# Designing a minibinder against an S33 serine aminopeptidase domain

The starting design is a helical minibinder of 91 residues, and it has no well-defined position on its target, a serine aminopeptidase S33 domain-containing protein from Chitinibacteraceae. All structures and changes in binding described here come from computation, not experiment.

Target sequence: MTEPRKAATFEPLWIAGPAGQLECLKLESALPVARGIALIAHPNPLEGGSFTNKIVHTLAKTLSRLGYHCYCPNLRGVGNSEGEHSRGEHEPDDMAAVLAHARAAHPEAPRLTLAGFSFGTLVQSRLRQRLADDEVEGLILVGPAVSRYDFPAVPADTLVIHGEEDEVVSLQAVLDWARPQQLPVIVVPGVGHFFHGRLTQLATMVEQQWRLRG

Starting design: MSSSEEEKRRQYEKVMEKMKEIREKRGSSLDEILERFLKALEEALKEPGGEKVVEKEYLDVFNSSDDDDDEYDDLSDLFDEEMVLLSFLRQ

This is the structural model for those sequences.
């Protein structure tokens, strides 16, 4: 018998990482029986990115509604997190530490979704590359920073969402990266890198695609 | 006058213009929230490291406003502009 859950709120916590303590926001699953955990990576901290980013929060709220306990760490050197920003070299190790923490906290919630925005897409793609296929349910990349970093190939069922008018990472660069992999890309016409005015549309697309994974 | 002080002044004006735009777009429904944000910004500008005051107000609003992503979008954009302004204190 499940009791009605109280509305979930973002709660701060600390997670030990390889470069020191990581400041993290956690949003518990909105469903009484959680389906999994989700790790969500923030955009470039040199341009103001952190776990307070609006796309990070939108992804977390959406995945929480779908039954995921969501973890949004500030990666090394961001906010109150220890260490120094490493431009994607070591941030996947930080996320791996968050994963270990989340699995220990939620052994009954076996599904894993990795999500990221901009710089965060690199972190999660590199972490995904280290994990076995049966460990990860899916990967969500919003605005993948493929023209700024050397991205690995990603699984064919990766959800890629990109704004047509993105001035930070051109749509053409994303398509060039996706083409050899035969990777579909969802293009949102008329929107830029930060999805201004389109966060509800972003949430709806993620929700619809993730419901189909059942 | 130093270019850093001119950039800080320009950014402050940009923040205030963004607040005005939100009021025009949303009417008075956000007036209390915007007043809280302005007070937090004014406190944060008094010393380096004051961005935590603004971050706390933003998180408090986010946790209390589950139902309106468009409202959150506007407030998050304002937050971003405030963080740029506060970054000038770390020089």
């Amino acid at each position: 018998m499940t009791e009605p859950r109280k509305a979930a709120t973002f709660e701060p916590l600390w997670i030990a990482g390889p470069a020191g303590q990581l400041e993290c926001l956690k949003l518990e699953s909105a469903l009484p029986v959680a389906r999994g955990i989700a790790l969500i990576a923030h955009p470039n901290p040199l341009e103001g990115g952190s776990f307070t980013n609006k796309i990070v929060h939108t992804l977390a709220k959406t995945l929480s509604r779908l039954g995921y306990h969501c973890y949004c760490p500030n990666l090394r050197g961001v906010g109150n997190s220890e260490g120094e920003h490493s431009r994607g070299e070591h941030e996947p190790d930080d996320m791996a530490a968050v994963l270990a923490h989340a699995r220990a906290a939620h052994p009954e919630a076996p599904r894993l979704t990795l999500a990221g925005f901009s710089f965060g897409t690199l972190v999660q793609s590199r972490l995904r590359q280290r994990l076995a296929d049966d460990e990860v349910e899916g990967l969500i990349l919003v605005g993948p920073a493929v023209s700024r970093y050397d991205f690995p190939a990603v699984p064919a069922d990766t959800l890629v969402i990109h704004g047509e008018e993105d001035e930070v990472v051109s749509l053409q660069a994303v398509l060039d990266w996706a083409r050899p992999q035969q990777l579909p890309v969802i293009v949102v016409p008329g929107v830029g890198h930060f999805f201004h005015g389109r966060l509800t549309q972003l949430a709806t697309m993620v929700e619809q695609q993730w419901r189909l994974r059942g | 006058m130093s270019s850093s002080e001119e950039e800080k002044r320009r950014q402050y004006e940009k923040v205030m213009e963004k607040m005005k735009e939100i009021r025009e777009k949303r009417g008075s429904s956000l007036d209390e929230i915007l007043e809280r944000f302005l007070k937090a910004l004014e406190e944060a500008l008094k010393e380096p490291g004051g961005e935590k005051v603004v971050e706390k107000e933003y998180l408090d609003v986010f946790n209390s406003s589950d139902d309106d992503d468009d409202e959150y979008d506007d407030l998050s954009d304002l937050f971003d502009e405030e963080m740029v302004l506060l970054s000038f204190l770390r020089q």

Mutations always refer to the binder. Each new design is built from, and compared with, the best one so far, called the working design.

## Binder helices 3 and 4

The first design carries F62P in helix 3, where Phe62 has no assignable target partner. The prediction is that this weakens binding. The binder remains unplaced, so the comparison is tentative, although proline does tend to disrupt helices.

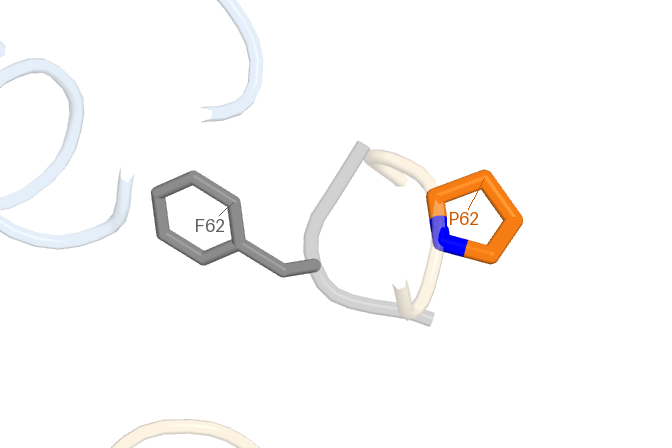
F62P, with the old side chain gray and the new one orange; target residues, blue in these close-ups, are too distant to appear. Each close-up shows one of several predicted models, with close polar atoms joined by dashes; only those that persist from model to model count as bonds in the text.

The next design combines K52L in helix 3 with D69H and D73V in helix 4, replacing charged residues whose partners are unknown. Relative to the working design, the modelled interaction is weaker. No clear binding mode emerges to explain why.

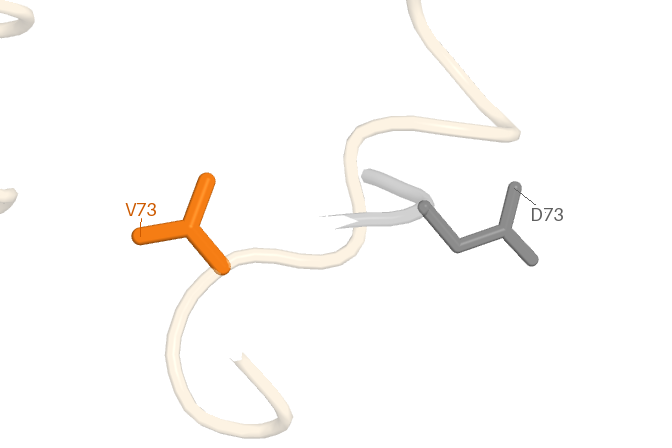
D73V, with no target residue near enough to draw.

D73R alone reverses the charge of Asp73, still without a known contact. This variant is expected to fall short of the working design in binding. Its placement is too uncertain to blame a particular repulsion.

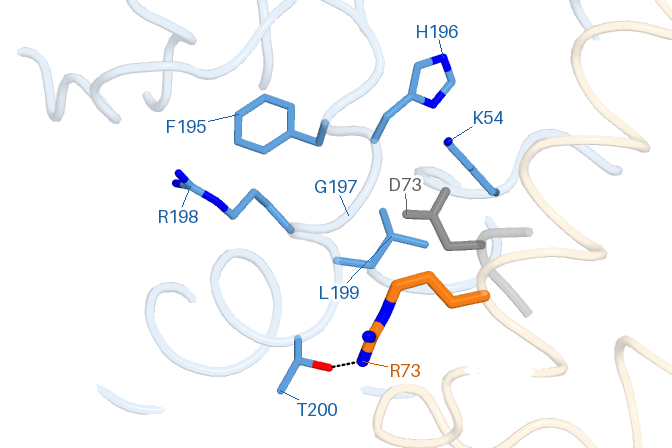
D73R with target Lys54 and the stretch from Phe195 to Thr200.

Another design joins L59Q in helix 3 to D69Y and D73I, again at positions without established contacts. The binder ends up with poorer predicted binding. It finds no settled position, and the mutations' effects cannot be separated.

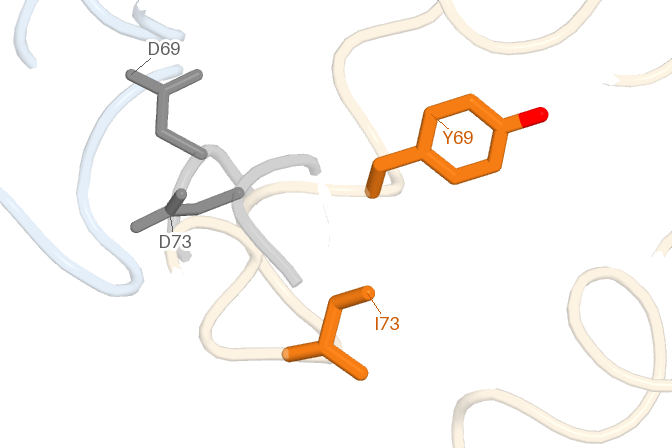
D73I and D69Y, with no target residue within drawing range.

## Along helix 4 and back into helix 3

S76D puts a carboxylate in place of the hydroxyl of Ser76, which has no identified partner in this acidic helix. Binding is predicted to weaken. The model offers no dependable contacts to account for this.

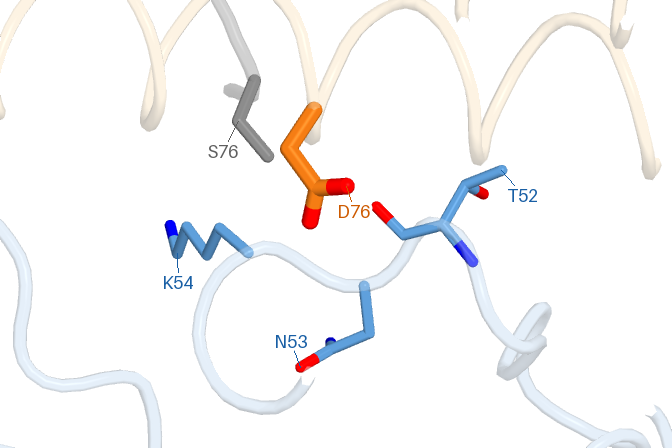
S76D beside target Thr52, Asn53 and Lys54.

D77N keeps the size of Asp77, whose surroundings are likewise undefined, but removes its charge. The computed interaction is weaker than the working design's. The binder's position stays unresolved, and so does the cause.

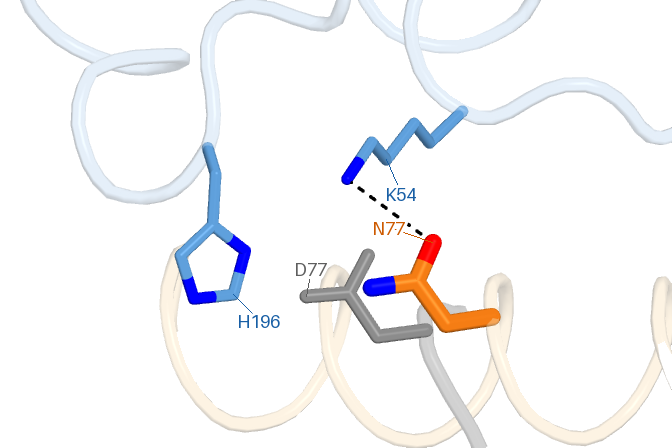
D77N with target Lys54 and His196.

D70Y exchanges Asp70, also without a known partner, for an aromatic residue. The variant is expected to trail the working design in binding. The added ring produces no reliable docking.

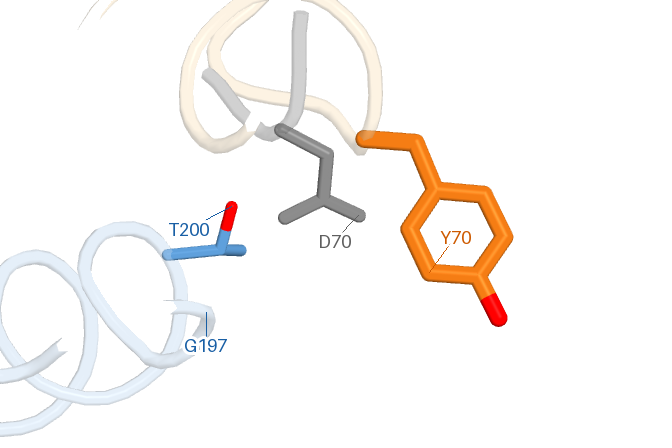
D70Y near target Gly197 and Thr200.

S65E, in the loop before helix 4, comes together with D73L and D77P; none of the original residues has defined contacts. Predicted binding ends up worse. Proline may strain the helix, but the complex is too uncertain to single it out.

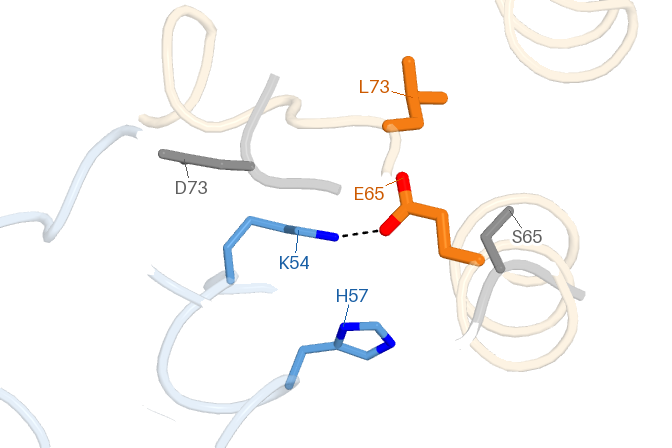
D73L and S65E with target Lys54 and His57.

D73Y tests an aromatic side chain at Asp73, its partners still unknown. The calculation suggests weaker binding. As with the other replacements here, the binder does not settle anywhere.

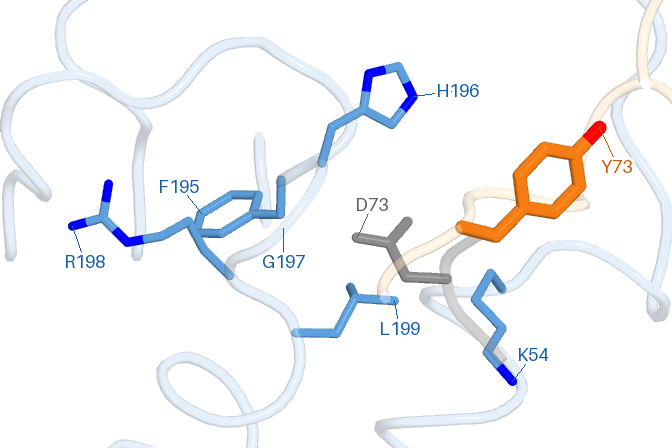
D73Y among target Lys54 and residues Phe195 to Leu199.

F62M gives Phe62, which has no assigned contact, a flexible, unbranched replacement. The modelled interaction becomes much stronger, and this is now the working design. The binder takes up a defined position, with Met62 nestled against target Phe10, Leu25, Thr52 and His57. Methionine probably adapts to this largely nonpolar hollow in a way that a rigid phenyl ring cannot, while supporting the helix better than proline.

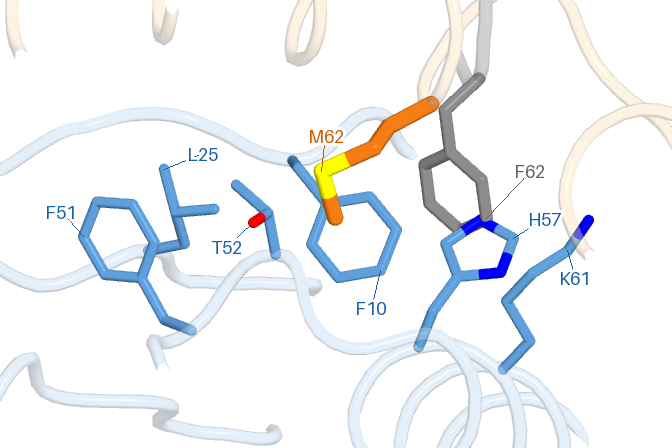
F62M with target Phe10, Leu25, Phe51, Thr52, His57 and Lys61.

## Around the hydrophobic contact

The next design combines K52N, E55K and F79Y. Binder Lys52 rests against target Asn80, Glu55 lies on target Phe51 close to the like-charged Glu23, and Phe79 meets target Thr52. The variant is expected to bind less well than the working design.

Locally the chemistry looks reasonable: Asn52 hydrogen-bonds to Asn80, Lys55 forms a salt bridge with Glu23, and Tyr79 retains Thr52. However, position 55 leaves Phe51, binder Asp67 loses its salt bridge to target Arg65, and binder Met83 and Val84 lose target Gly48 and Glu47, respectively. These losses may outweigh the gains, though no single mutation can be blamed.

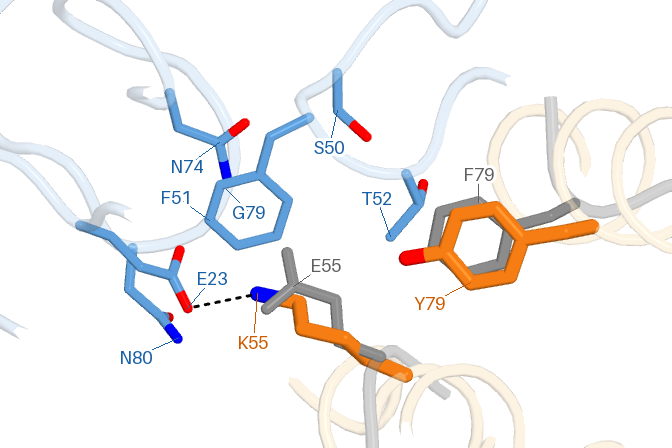
E55K and F79Y with target Glu23, Phe51, Thr52, Asn74 and Asn80.

S64E alters Ser64 in helix 3, which makes no lasting contact with the target. The binder ends up with worse predicted binding. Glu64 finds no stable partner either, but the whole binder shifts: its Asp69 and Tyr72 reach target Leu199, while Met62 loses target Phe10, Leu25 and Thr52. Unseating the methionine is the likely cost, although the contacts do not show why the shift occurs.

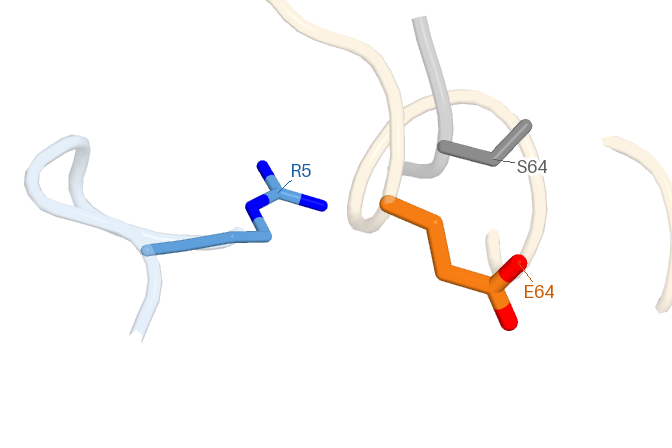
S64E and target Arg5.

E55K next appears with D66E and R90A. Glu55 lies by target Phe51 and Glu23, the loop residue Asp66 grazes target Lys61, and Arg90 in helix 4 hydrogen-bonds to the backbone of target Gly77. The prediction is that binding weakens greatly. None of the new residues holds a contact, and the binder moves, separating its Met62 from target Leu25 and its Asp80 and Met83 from target Gly48. Losing attachments on both helices plausibly explains the drop.

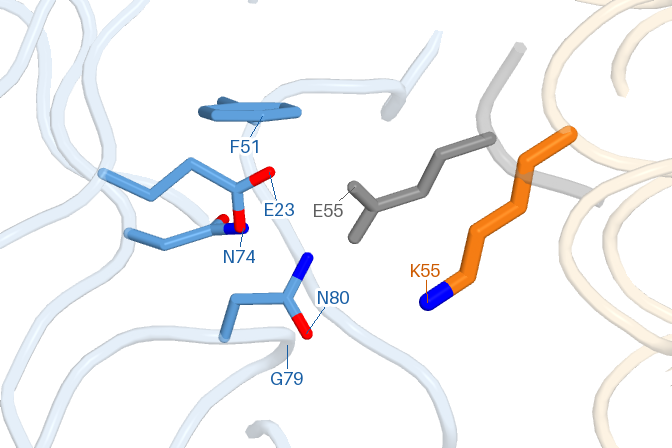
E55K with target Glu23, Phe51, Asn74, Gly79 and Asn80.

Another design carries K52G, L59I and D70S. Lys52 leans on target Asn80, Leu59 touches target Leu25, and Asp70 has no persistent partner. The computed interaction is stronger, so all three mutations pass into the working design.

Gly52 only brushes Asn80, and Ser70 stays unengaged. Ile59 keeps Leu25 and adds target Phe51, while binder Glu55 gains a hydrogen bond to target Asn74. Isoleucine's branching may fit this hydrophobic surface better, or removing the lysine may let helix 3 sit closer; the combined result cannot distinguish these explanations.

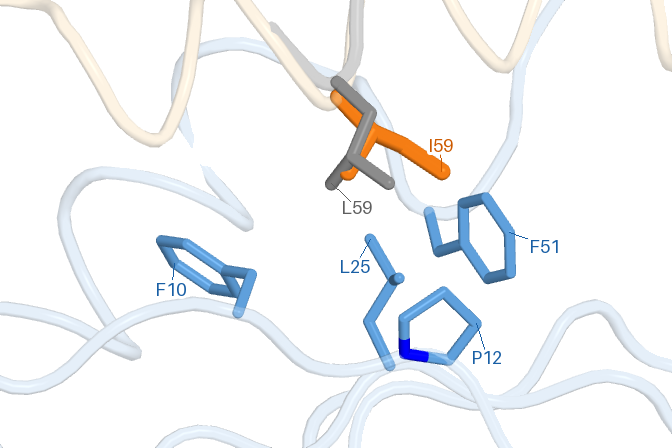
L59I with target Phe10, Pro12, Leu25 and Phe51.

## Polar positions on both helices

D74P replaces Asp74 in helix 4, which makes only glancing contact with target His196. The variant is expected to fall far below the working design in binding. It no longer docks in a defined way. So slight a contact is unlikely to explain this; more probably, proline, lacking a backbone amide hydrogen, distorts a helix that carries much of the interface.

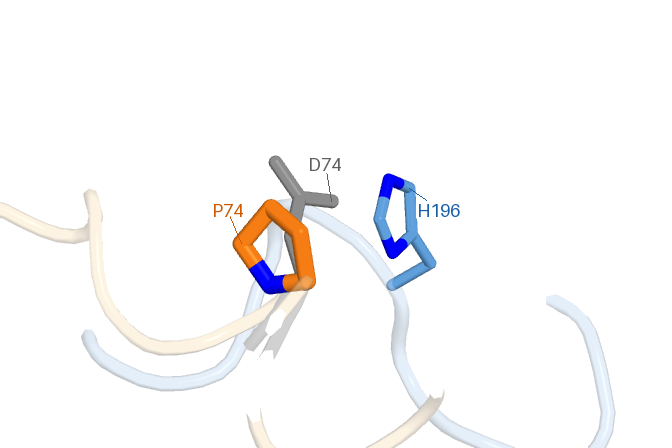
D74P and target His196, with the variant superimposed on the earlier design's position.

E55Q, Y72A and R90F are tested together. Glu55 contacts target Phe51 and hydrogen-bonds to Asn74, with Glu23 still nearby. Tyr72 lies against target Lys54 and His57 and hydrogen-bonds to the Thr52 backbone, while Arg90 now bonds to the backbone of target Gly79. Predicted binding ends up much worse, and the binder loses its defined position. Alanine cannot replace tyrosine's ring or hydroxyl, and phenylalanine's side chain cannot donate arginine's hydrogen bond, but each mutation's share is unknown.

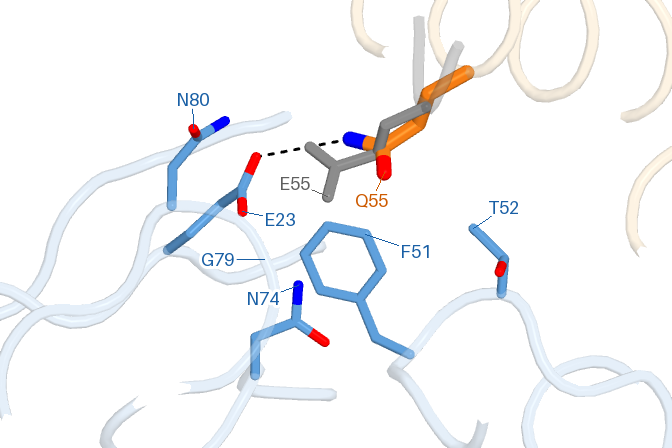
E55Q with target Glu23, Phe51, Thr52, Asn74, Gly79 and Asn80.

E55K on its own reverses the charge of Glu55, which sits near target Glu23 while engaging Phe51 and Asn74. The model indicates far weaker binding. Lys55 merely skims target Glu23, Gly79 and Asn80, giving up both Phe51 and Asn74. Every lysine variant here loses Phe51 and is predicted to bind worse, even the one that forms a salt bridge. Glutamate's fit therefore seems to matter more than the nearby like charge.

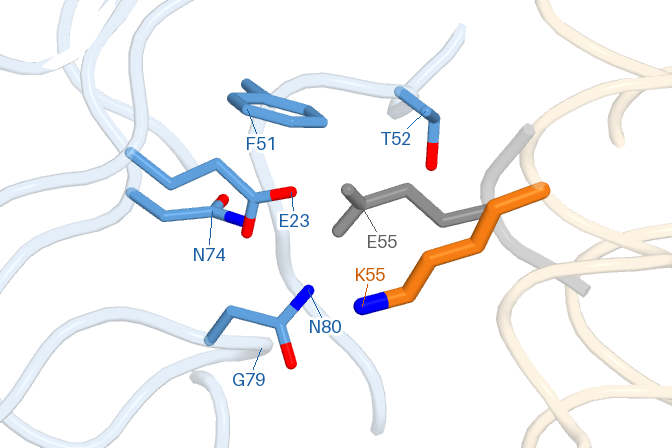
E55K alone, with target Glu23, Phe51, Thr52, Asn74, Gly79 and Asn80.

## The assembled interface

The best design overall carries K52G, L59I, F62M and D70S. Its interface is modelled with confidence, and it is predicted to bind far better than the starting design.

Final design: MSSSEEEKRRQYEKVMEKMKEIREKRGSSLDEILERFLKALEEALKEPGGEGVVEKEYIDVMNSSDDDDSEYDDLSDLFDEEMVLLSFLRQ

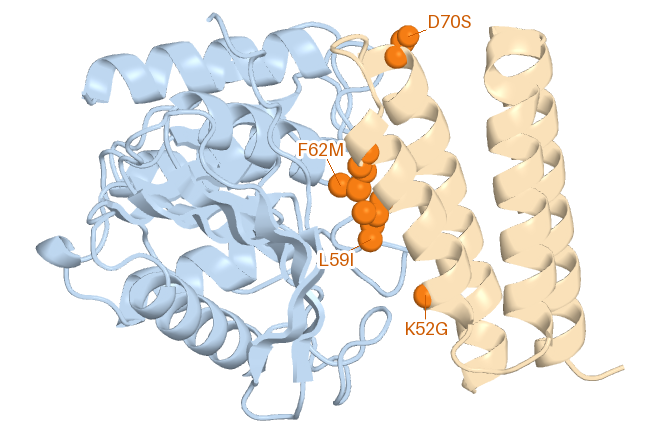
The final complex, with the target pale blue, the binder pale orange and side chains that differ from the start as orange spheres.

## What this target wants from a binder

On helix 3, the predictions favor well-fitting aliphatic side chains against target Phe10, Leu25 and Phe51. The clearest case is methionine at 62; isoleucine at 59 is supported only in combination with Gly52 and Ser70. They also favor glutamate at 55, against target Phe51 and Asn74. Binder Asn63 adds a hydrogen bond to the Phe10 backbone.

On helix 4, the favored model surrounds target Lys54 with complementary groups. Binder Asp73 and Asp77 form salt bridges to it, Ser76 hydrogen-bonds to its backbone and that of Thr52, and Tyr72 supplies an aromatic face. Asp73 also hydrogen-bonds to target His196 and the Gly197 backbone, and binder Asp69 to the Thr200 backbone. Farther along, binder Phe79 meets target Thr52, Asp80 and Met83 cover Gly48, Val84 touches Glu47, and Arg90 donates a hydrogen bond to the Gly79 backbone. These roles rest mainly on modelled contacts, since the single mutations at 73, 76 and 77 were made before the binder had a defined position.

The predictions argue against proline within these helices, phenylalanine at 62, lysine at 55 and glutamate at 64. They favor keeping both helices seated over gaining an isolated salt bridge.